The target, a bacterial HepT-like domain-containing protein, offers a mostly helical surface where greasy side chains lie among polar and charged ones. A binder has to cover the greasy patches without stranding polar groups away from water. Here a 76-residue minibinder takes on that problem, with every substitution made in the binder.

Target sequence: MLAIFLDVQTELKEIFKEYTVLQKKLTAVSKTEDPDIMDSHIRAIAGCTHSIYIGMENILKSLIKYLDKELPVGDDWHIQLIKRAKYPNENIRPAIISEETSNLLDELRGFRHVFRSKYHSLLIPEKVLERANDAINVFNKFTEDIELFIKKYEAGK

Starting binder: QKFSKAFLSFAEDFAKYLKKNKKIDKRLSKFARKLVKLAKSGGKISEIVLIASFFVLAYRSGASKSYYKKLKKFLQ

The predicted pose of the binder on its target:
Amino acid sequence: MLAIFLDVQTELKEIFKEYTVLQKKLTAVSKTEDPDIMDSHIRAIAGCTHSIYIGMENILKSLIKYLDKELPVGDDWHIQLIKRAKYPNENIRPAIISEETSNLLDELRGFRHVFRSKYHSLLIPEKVLERANDAINVFNKFTEDIELFIKKYEAGK
Amino acid sequence: QKFSKAFLSFAEDFAKYLKKNKKIDKRLSKFARKLVKLAKSGGKISEIVLIASFFVLAYRSGASKSYYKKLKKFLQ
């Protein structure tokens, strides 16, 4: 197994830790009626959601940099990264992720701008919860897609 | 995953309450109706997120303690 695939598997384990914390914080929202405690949980949920997205983005970045020998550039590089990952690169690699996974990642991509804002008081609980649901749905699909990709790539070597 | 008839009935009643109460932000009633639709579609929303979302709705709408009590029954 190539060293890059071991690094990807290590990153998936770190993302899973964030996924576990996300679920713990979602449960915690259901256990409180105190608005200050609920706000703290919403901020933690937003942070976990953002970290899960960044971890998956970094995996795609690492794979495309290593295999394609280049990364997308420009103001829309995040969009282009996901787009490149869902298509094969002829004679180099199969598609890294499915169409379904790419669509779910696109929903989460917009959230990175909101979370990187200077003031987390601007987080809208409804939107945070919607993005958290996206993160839960996509992480399992993403993990399956990456595992299938590694198997296909190694089989075709 | 399918949600219980009891929870779906509760969710629909709460969404109707939010829609009929003109003092409540329309964005909250819109969110509640979206959650009901997702819950009925199967596999589109996890139970943990759906329940958390209704607790957030109860807080932000100023829901009575009776709604919180009903919500807590679904944590079992």

All structures and changes in binding described here are computed, and none has been checked by experiment.

## Positions 31 and 45

Does a candidate with Phe31→Leu and Ile45→Gln at least match the starting design? No, it is predicted to fall far short. Originally, Phe31 in helix 2 rests against target Glu126 and Glu130, and loop residue Ile45 against target Asn133. The candidate has no reliable modelled placement, so its contacts cannot tell us why.

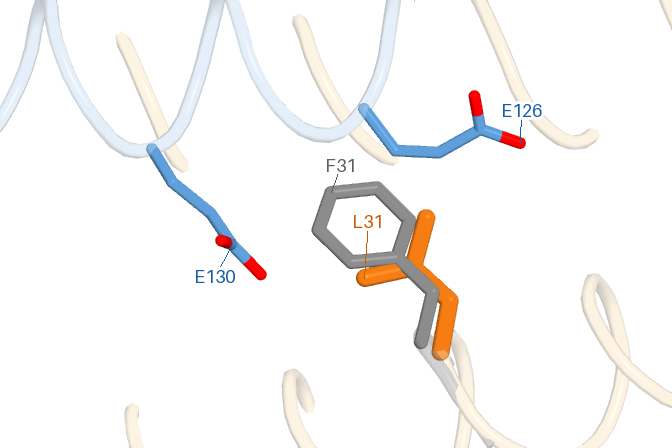
Phe31→Leu near target Glu126 and Glu130, with the old side chain gray, the new one orange and target residues blue. Only one of the repeated predictions is pictured each time, with dashes for its possible hydrogen bonds; only those that persist from model to model count as bonds in the text.

## Positions 46 and 55

Could Ser46→Glu and Phe55→Leu cost the binder some grip? Yes, the predicted grip loosens greatly. Glu46 keeps the loop's backbone hydrogen bond to target Asn133 and reaches Ile136, while Leu55 in helix 3 still meets target Ser30. However, binder Ile48 leaves target Gln23, and binder Lys44 gains a salt bridge to target Glu100 but nears the like-charged Lys141. Those shifts may contribute.

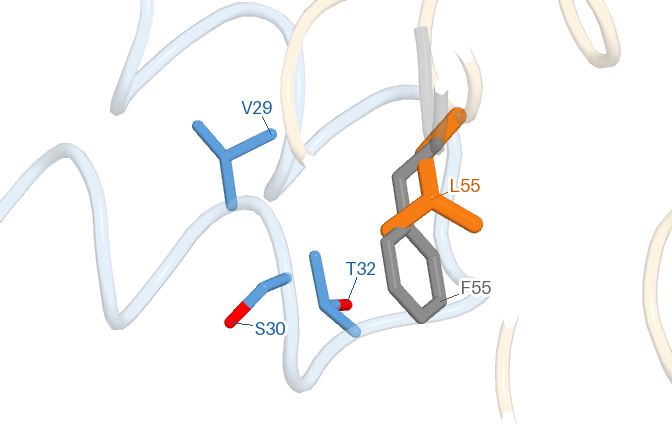
Phe55→Leu near target Val29, Ser30 and Thr32.

## Positions 48 and 68

What do Ile48→Lys and Tyr68→Trp do to the interaction? They are predicted to tighten it, making this the best design so far. In helix 3, Lys48 retains isoleucine's contacts with target Gln23 and Leu26 but gives up Thr27. In helix 4, Trp68 keeps target Glu33 and adds Met38, while binder Lys72 also packs against that glutamate. The larger ring may cover more surface, though either substitution could be responsible. Both carry forward.

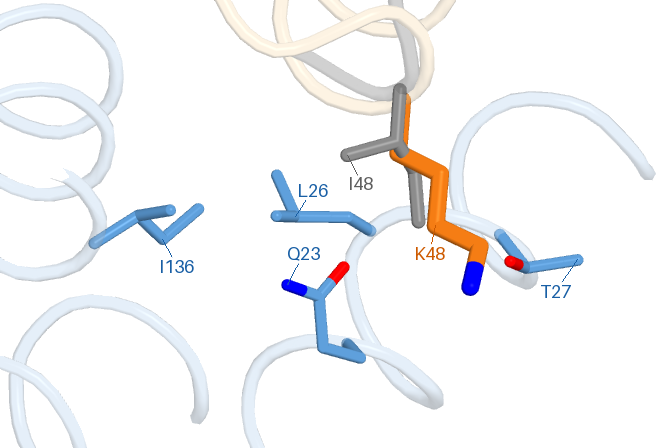
Ile48→Lys near target Gln23, Leu26, Thr27 and Ile136.

## Positions 52 and 60

Does a candidate with Ala52→Val and Arg60→Lys hold on more tightly? Seemingly not; its modelled grip loosens. Both lie in helix 3. Val52 adds target Leu129 to alanine's contacts with Leu26 and Val29, and Lys60 preserves the salt bridge to target Glu126. Binder Lys48 loses target Gln23, so perhaps the branched valine nudges the helix aside.

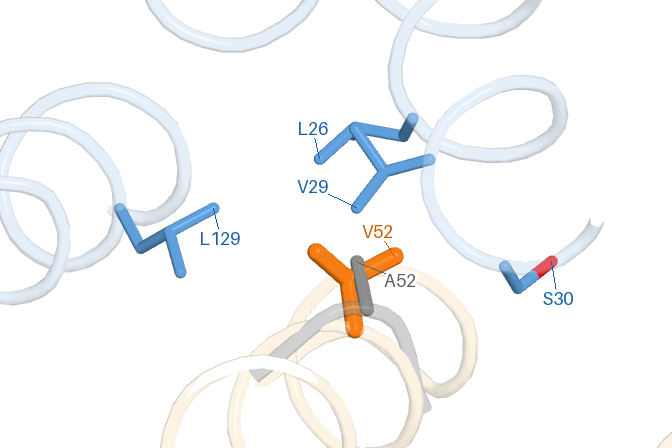
Ala52→Val near target Leu26, Val29, Ser30 and Leu129.

## Positions 51 and 60

Can Ile51→Gln with Arg60→Trp equal the best design so far? No, the prediction falls well below it. Position 51 in helix 3 only grazes target Ser30 either way. Trp60 leans on target Pro125 but cannot replace arginine's salt bridge to Glu126. That uncompensated loss may matter, despite a new backbone hydrogen bond from binder Ala52 to target Ser30.

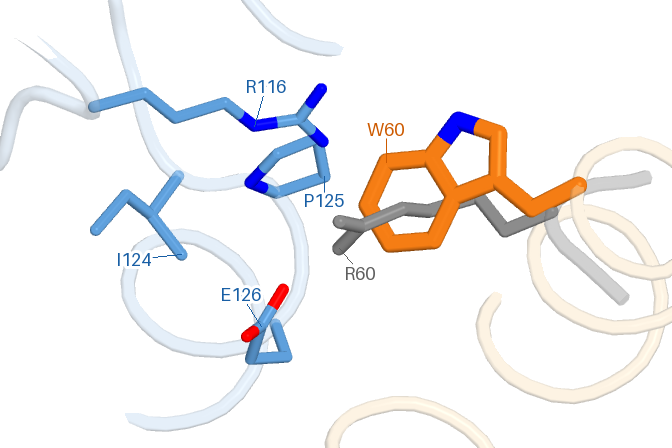
Arg60→Trp near target Arg116, Ile124, Pro125 and Glu126.

## Positions 48 and 52

Might Lys48→His and Ala52→Leu weaken the hold? Yes, the computed hold is far weaker, with no dependable bound arrangement. Lys48 and Ala52 both normally touch target Leu26, and alanine also meets Val29. Leucine may be too bulky for that space, although histidine's share is unknown.

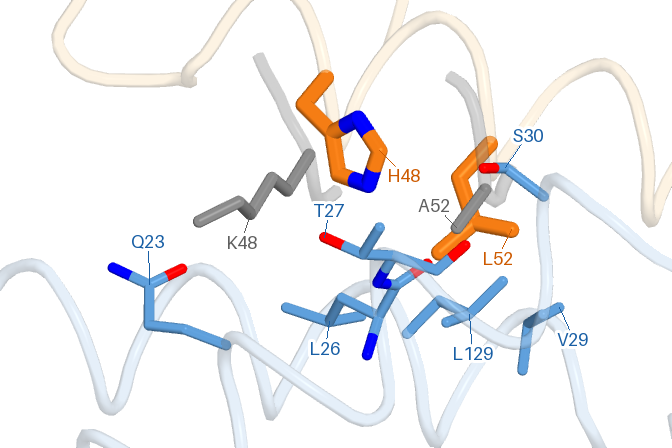
Lys48→His and Ala52→Leu near target Gln23, Leu26, Val29 and Leu129.

## Positions 55 and 72

How do Phe55→His and Lys72→Met affect the interaction? They loosen it in the prediction. Phe55 lies against target Ser30 and Met38; histidine trades Met38 for Val29 and hydrogen-bonds to the target backbone at Val29 and Thr32. Neutral Met72 loses lysine's salt bridge to target Glu33 and only brushes the surface. The new hydrogen bonds apparently do not repay these losses.

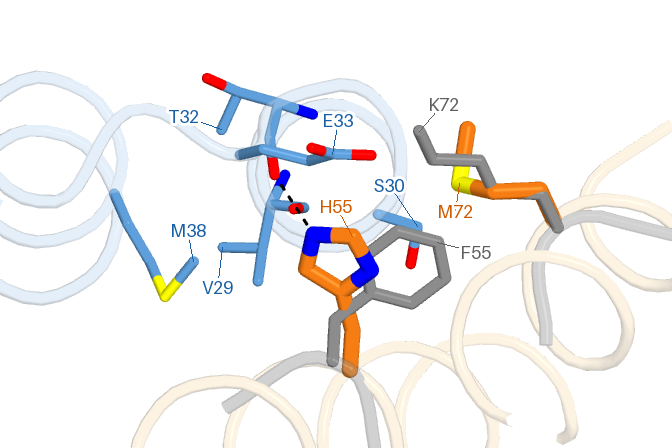
Phe55→His and Lys72→Met near target Val29, Ser30, Thr32, Glu33 and Met38.

## Positions 31 and 60

Is the hold tighter with Phe31→Arg and Arg60→Leu? Seemingly not; it is predicted to be much looser. Arginine might look suited to target Glu126 and Glu130, but it replaces a ring packed against them, while leucine removes the charge paired with Glu126. No trustworthy complex emerges to separate these effects.

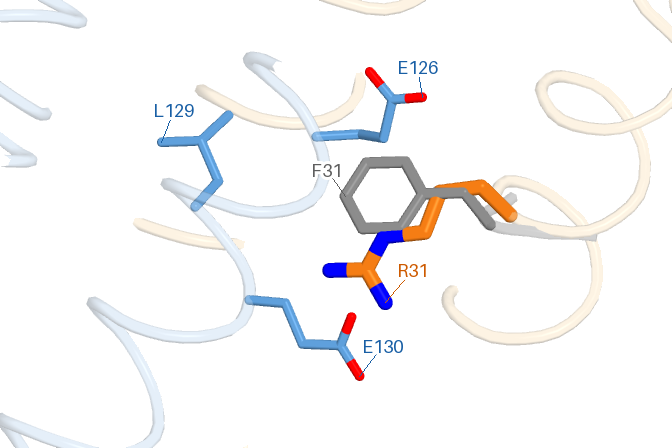
Phe31→Arg near target Glu126, Leu129 and Glu130.

## Positions 45 and 52

Does Ile45→Gln with Ala52→Leu clear the bar set by the best design so far? No, it is predicted to miss widely and finds no convincing placement. Ile45 had touched target Asn133, and Ala52 target Leu26 and Val29. Crowding at 52 would fit the earlier results, but Gln45 has also appeared in a much weaker prediction.

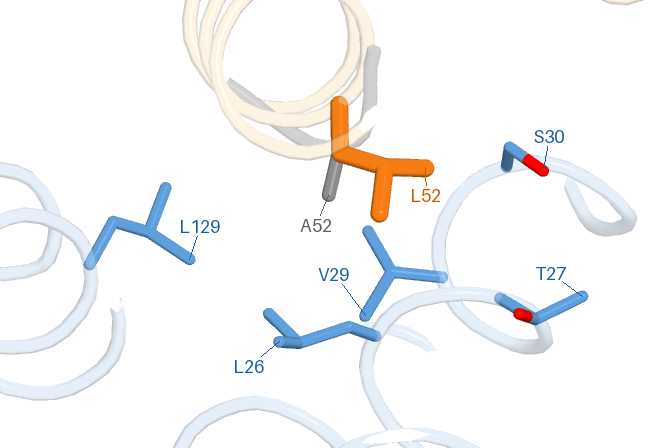
Ala52→Leu near target Leu26, Thr27, Val29, Ser30 and Leu129.

## Positions 48 and 75

Could Lys48→Arg and Leu75→Phe sacrifice some grip? No, the predicted grip stays about as before. Arg48 keeps the positive charge and the packing against target Gln23 and Leu26, adding hydrogen bonds to Gln23 and Thr27. In helix 4, Phe75 loses leucine's contact with target Ser30, and binder Ile45 leaves target Asn133. Gains and losses may cancel, and neither substitution is kept.

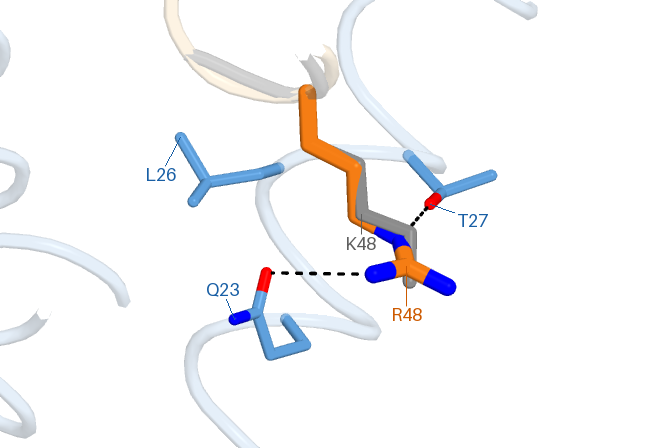
Lys48→Arg near target Gln23, Leu26 and Thr27.

## Positions 48 and 55

What becomes of the interaction with Lys48→Pro and Phe55→Tyr? It is expected to loosen. Short, uncharged Pro48 retains target Leu26 but loses Gln23. Tyr55 exchanges target Met38 for Val29 and hydrogen-bonds to the backbone of Ser30. As with histidine, a new polar contact at 55 accompanies a weaker prediction, though proline could be the cause.

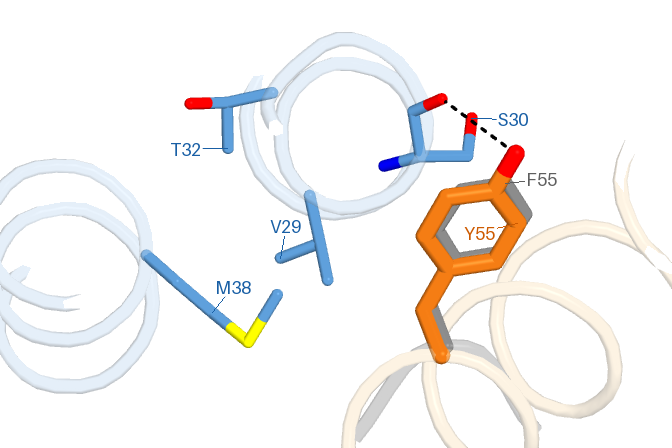
Phe55→Tyr near target Val29, Ser30, Thr32 and Met38.

## Positions 59 and 60

Do Tyr59→Val and Arg60→Tyr give a firmer hold? Seemingly not; the modelled grip stays similar. Val59 in helix 3 keeps target Pro35 and Met38 and adds Glu33. Tyr60 gives up the salt bridge but packs against target Met38 and Pro125 and hydrogen-bonds to Asp39. Meanwhile, binder Arg27 takes over the pairing with target Glu126, which may compensate. The best design so far stands.

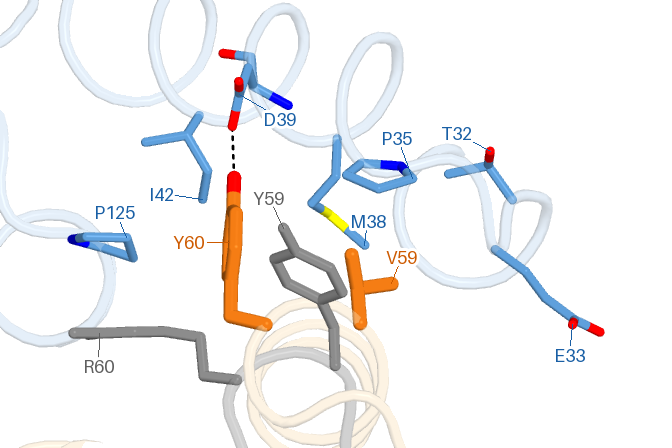
Tyr59→Val and Arg60→Tyr near target Glu33, Pro35, Met38, Asp39 and Pro125.

## Positions 27 and 48

Does a candidate with Arg27→Gln and Lys48→Gln keep pace? No, it falls short in the prediction. Position 27 in helix 2 has no lasting target contact with either residue. Gln48 still packs against target Gln23 and Leu26 and adds a hydrogen bond to Thr27. These contacts do not explain the decline; removing positive charge near a site rich in glutamate might.

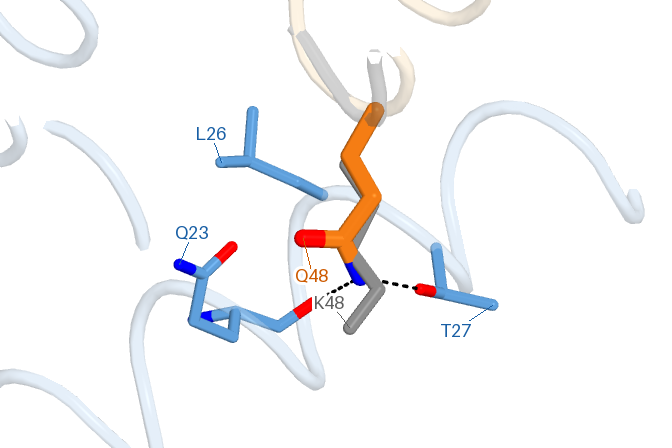
Lys48→Gln near target Gln23, Leu26 and Thr27.

## Positions 31 and 49

Could Phe31→Leu and Val49→Pro loosen the grip? Yes, severely by the prediction, leaving no credible docked arrangement. Val49 in helix 3 had packed against target Leu26 and Asn133, and proline may distort the backbone there. Leucine also removes the ring that had rested on target Glu126 and Glu130.

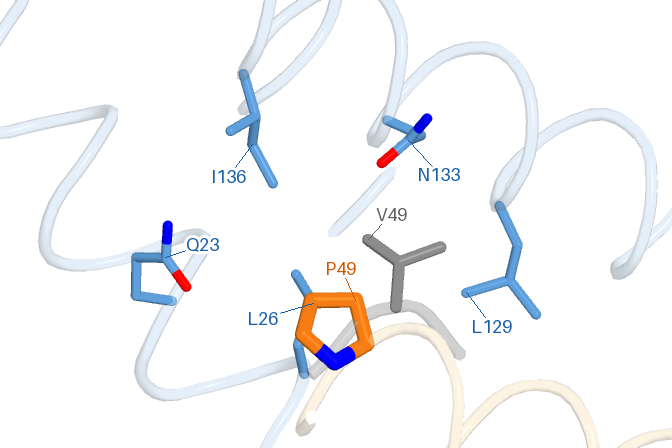
Val49→Pro near target Gln23, Leu26, Leu129, Asn133 and Ile136, with the variant laid onto the earlier design's pose.

## Positions 51 and 75

What do Ile51→Tyr and Leu75→Val do to the interaction? They are predicted to tighten it, and both enter the best design so far. Their own contacts hardly change: Tyr51 still grazes target Ser30, and Val75 still packs against it. Nearby, binder Ala52 gains a backbone hydrogen bond to target Ser30, and binder Phe55 reaches target Val29. The pair may let helix 3 settle more snugly.

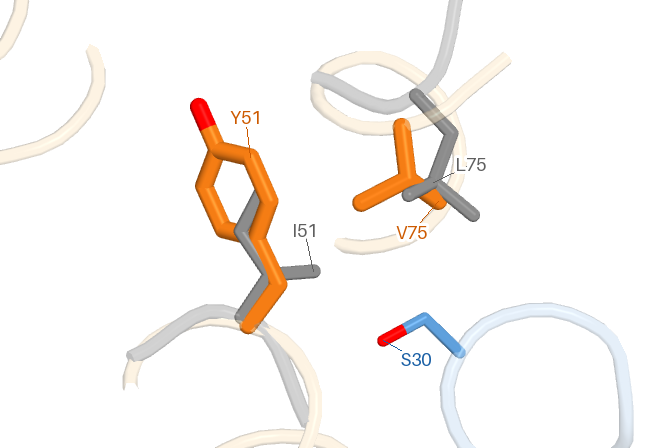
Ile51→Tyr and Leu75→Val near target Ser30.

## Positions 48 and 75, with Tyr51 present

Does a candidate with Lys48→Tyr and Val75→Leu hold more tightly? Seemingly not; its computed grip loosens. Tyr48 keeps target Gln23 and Leu26, and Leu75 keeps target Ser30. Binder Phe31 gains target Leu129, but binder Phe55 loses target Val29. Either the lost charge or the bulkier residue at 75 could be responsible.

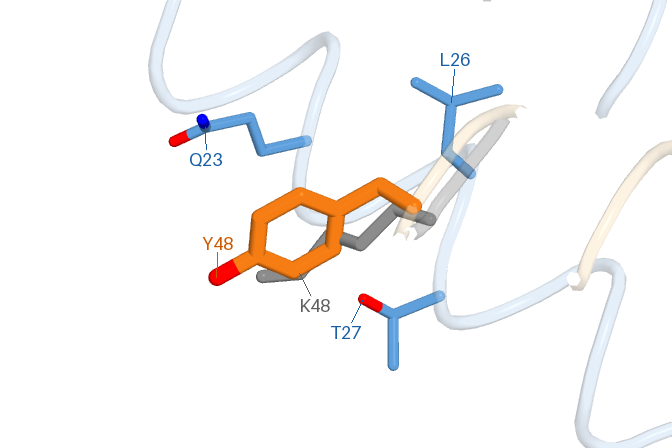
Lys48→Tyr near target Gln23, Leu26 and Thr27.

## What this target wants

The best design overall carries Ile48→Lys, Ile51→Tyr, Tyr68→Trp and Leu75→Val. It has a confidently modelled interface and is predicted to bind far better than the starting design.

Final binder: QKFSKAFLSFAEDFAKYLKKNKKIDKRLSKFARKLVKLAKSGGKISEKVLYASFFVLAYRSGASKSYWKKLKKFVQ

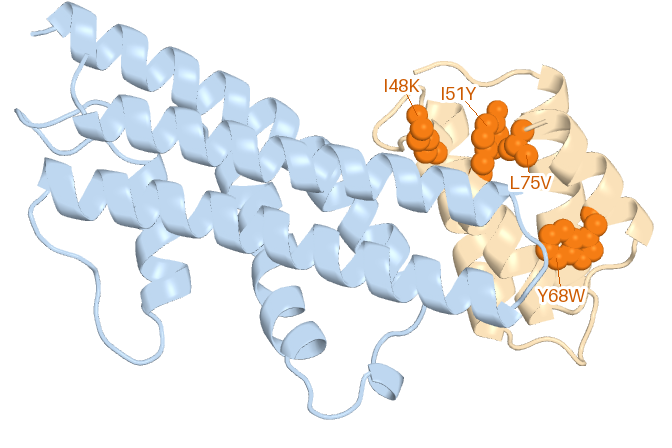
The final complex, with the target pale blue, the binder pale orange and side chains that differ from the start as orange spheres.

Because substitutions come in pairs, preferences at single positions remain inferences. The predictions favor a nonpolar face on binder helix 3: Val49, a small Ala52, Phe55, Val56 and Tyr59 together cover target Leu26, Val29, Pro35, Met38 and Leu129. They also favor a long, positive side chain at binder position 48, and Tyr51 paired with compact Val75 beside target Ser30.

Around that face, binder Phe31 and Trp68 lay their rings against target glutamates. Binder Lys34, Arg60 and Lys72 pair with target Glu130, Glu126 and Glu33 respectively, while binder Lys44 and Ser46 make backbone hydrogen bonds with target Asn133. Valine at 59 with tyrosine at 60 appears tolerable when another arginine meets target Glu126.

The predictions argue against enlarging Ala52, replacing Phe31 or Phe55, introducing glutamine at 45 or proline at 48 or 49, and stripping away positive charge without compensation. Extra hydrogen bonds alone do not reliably bring a tighter predicted hold.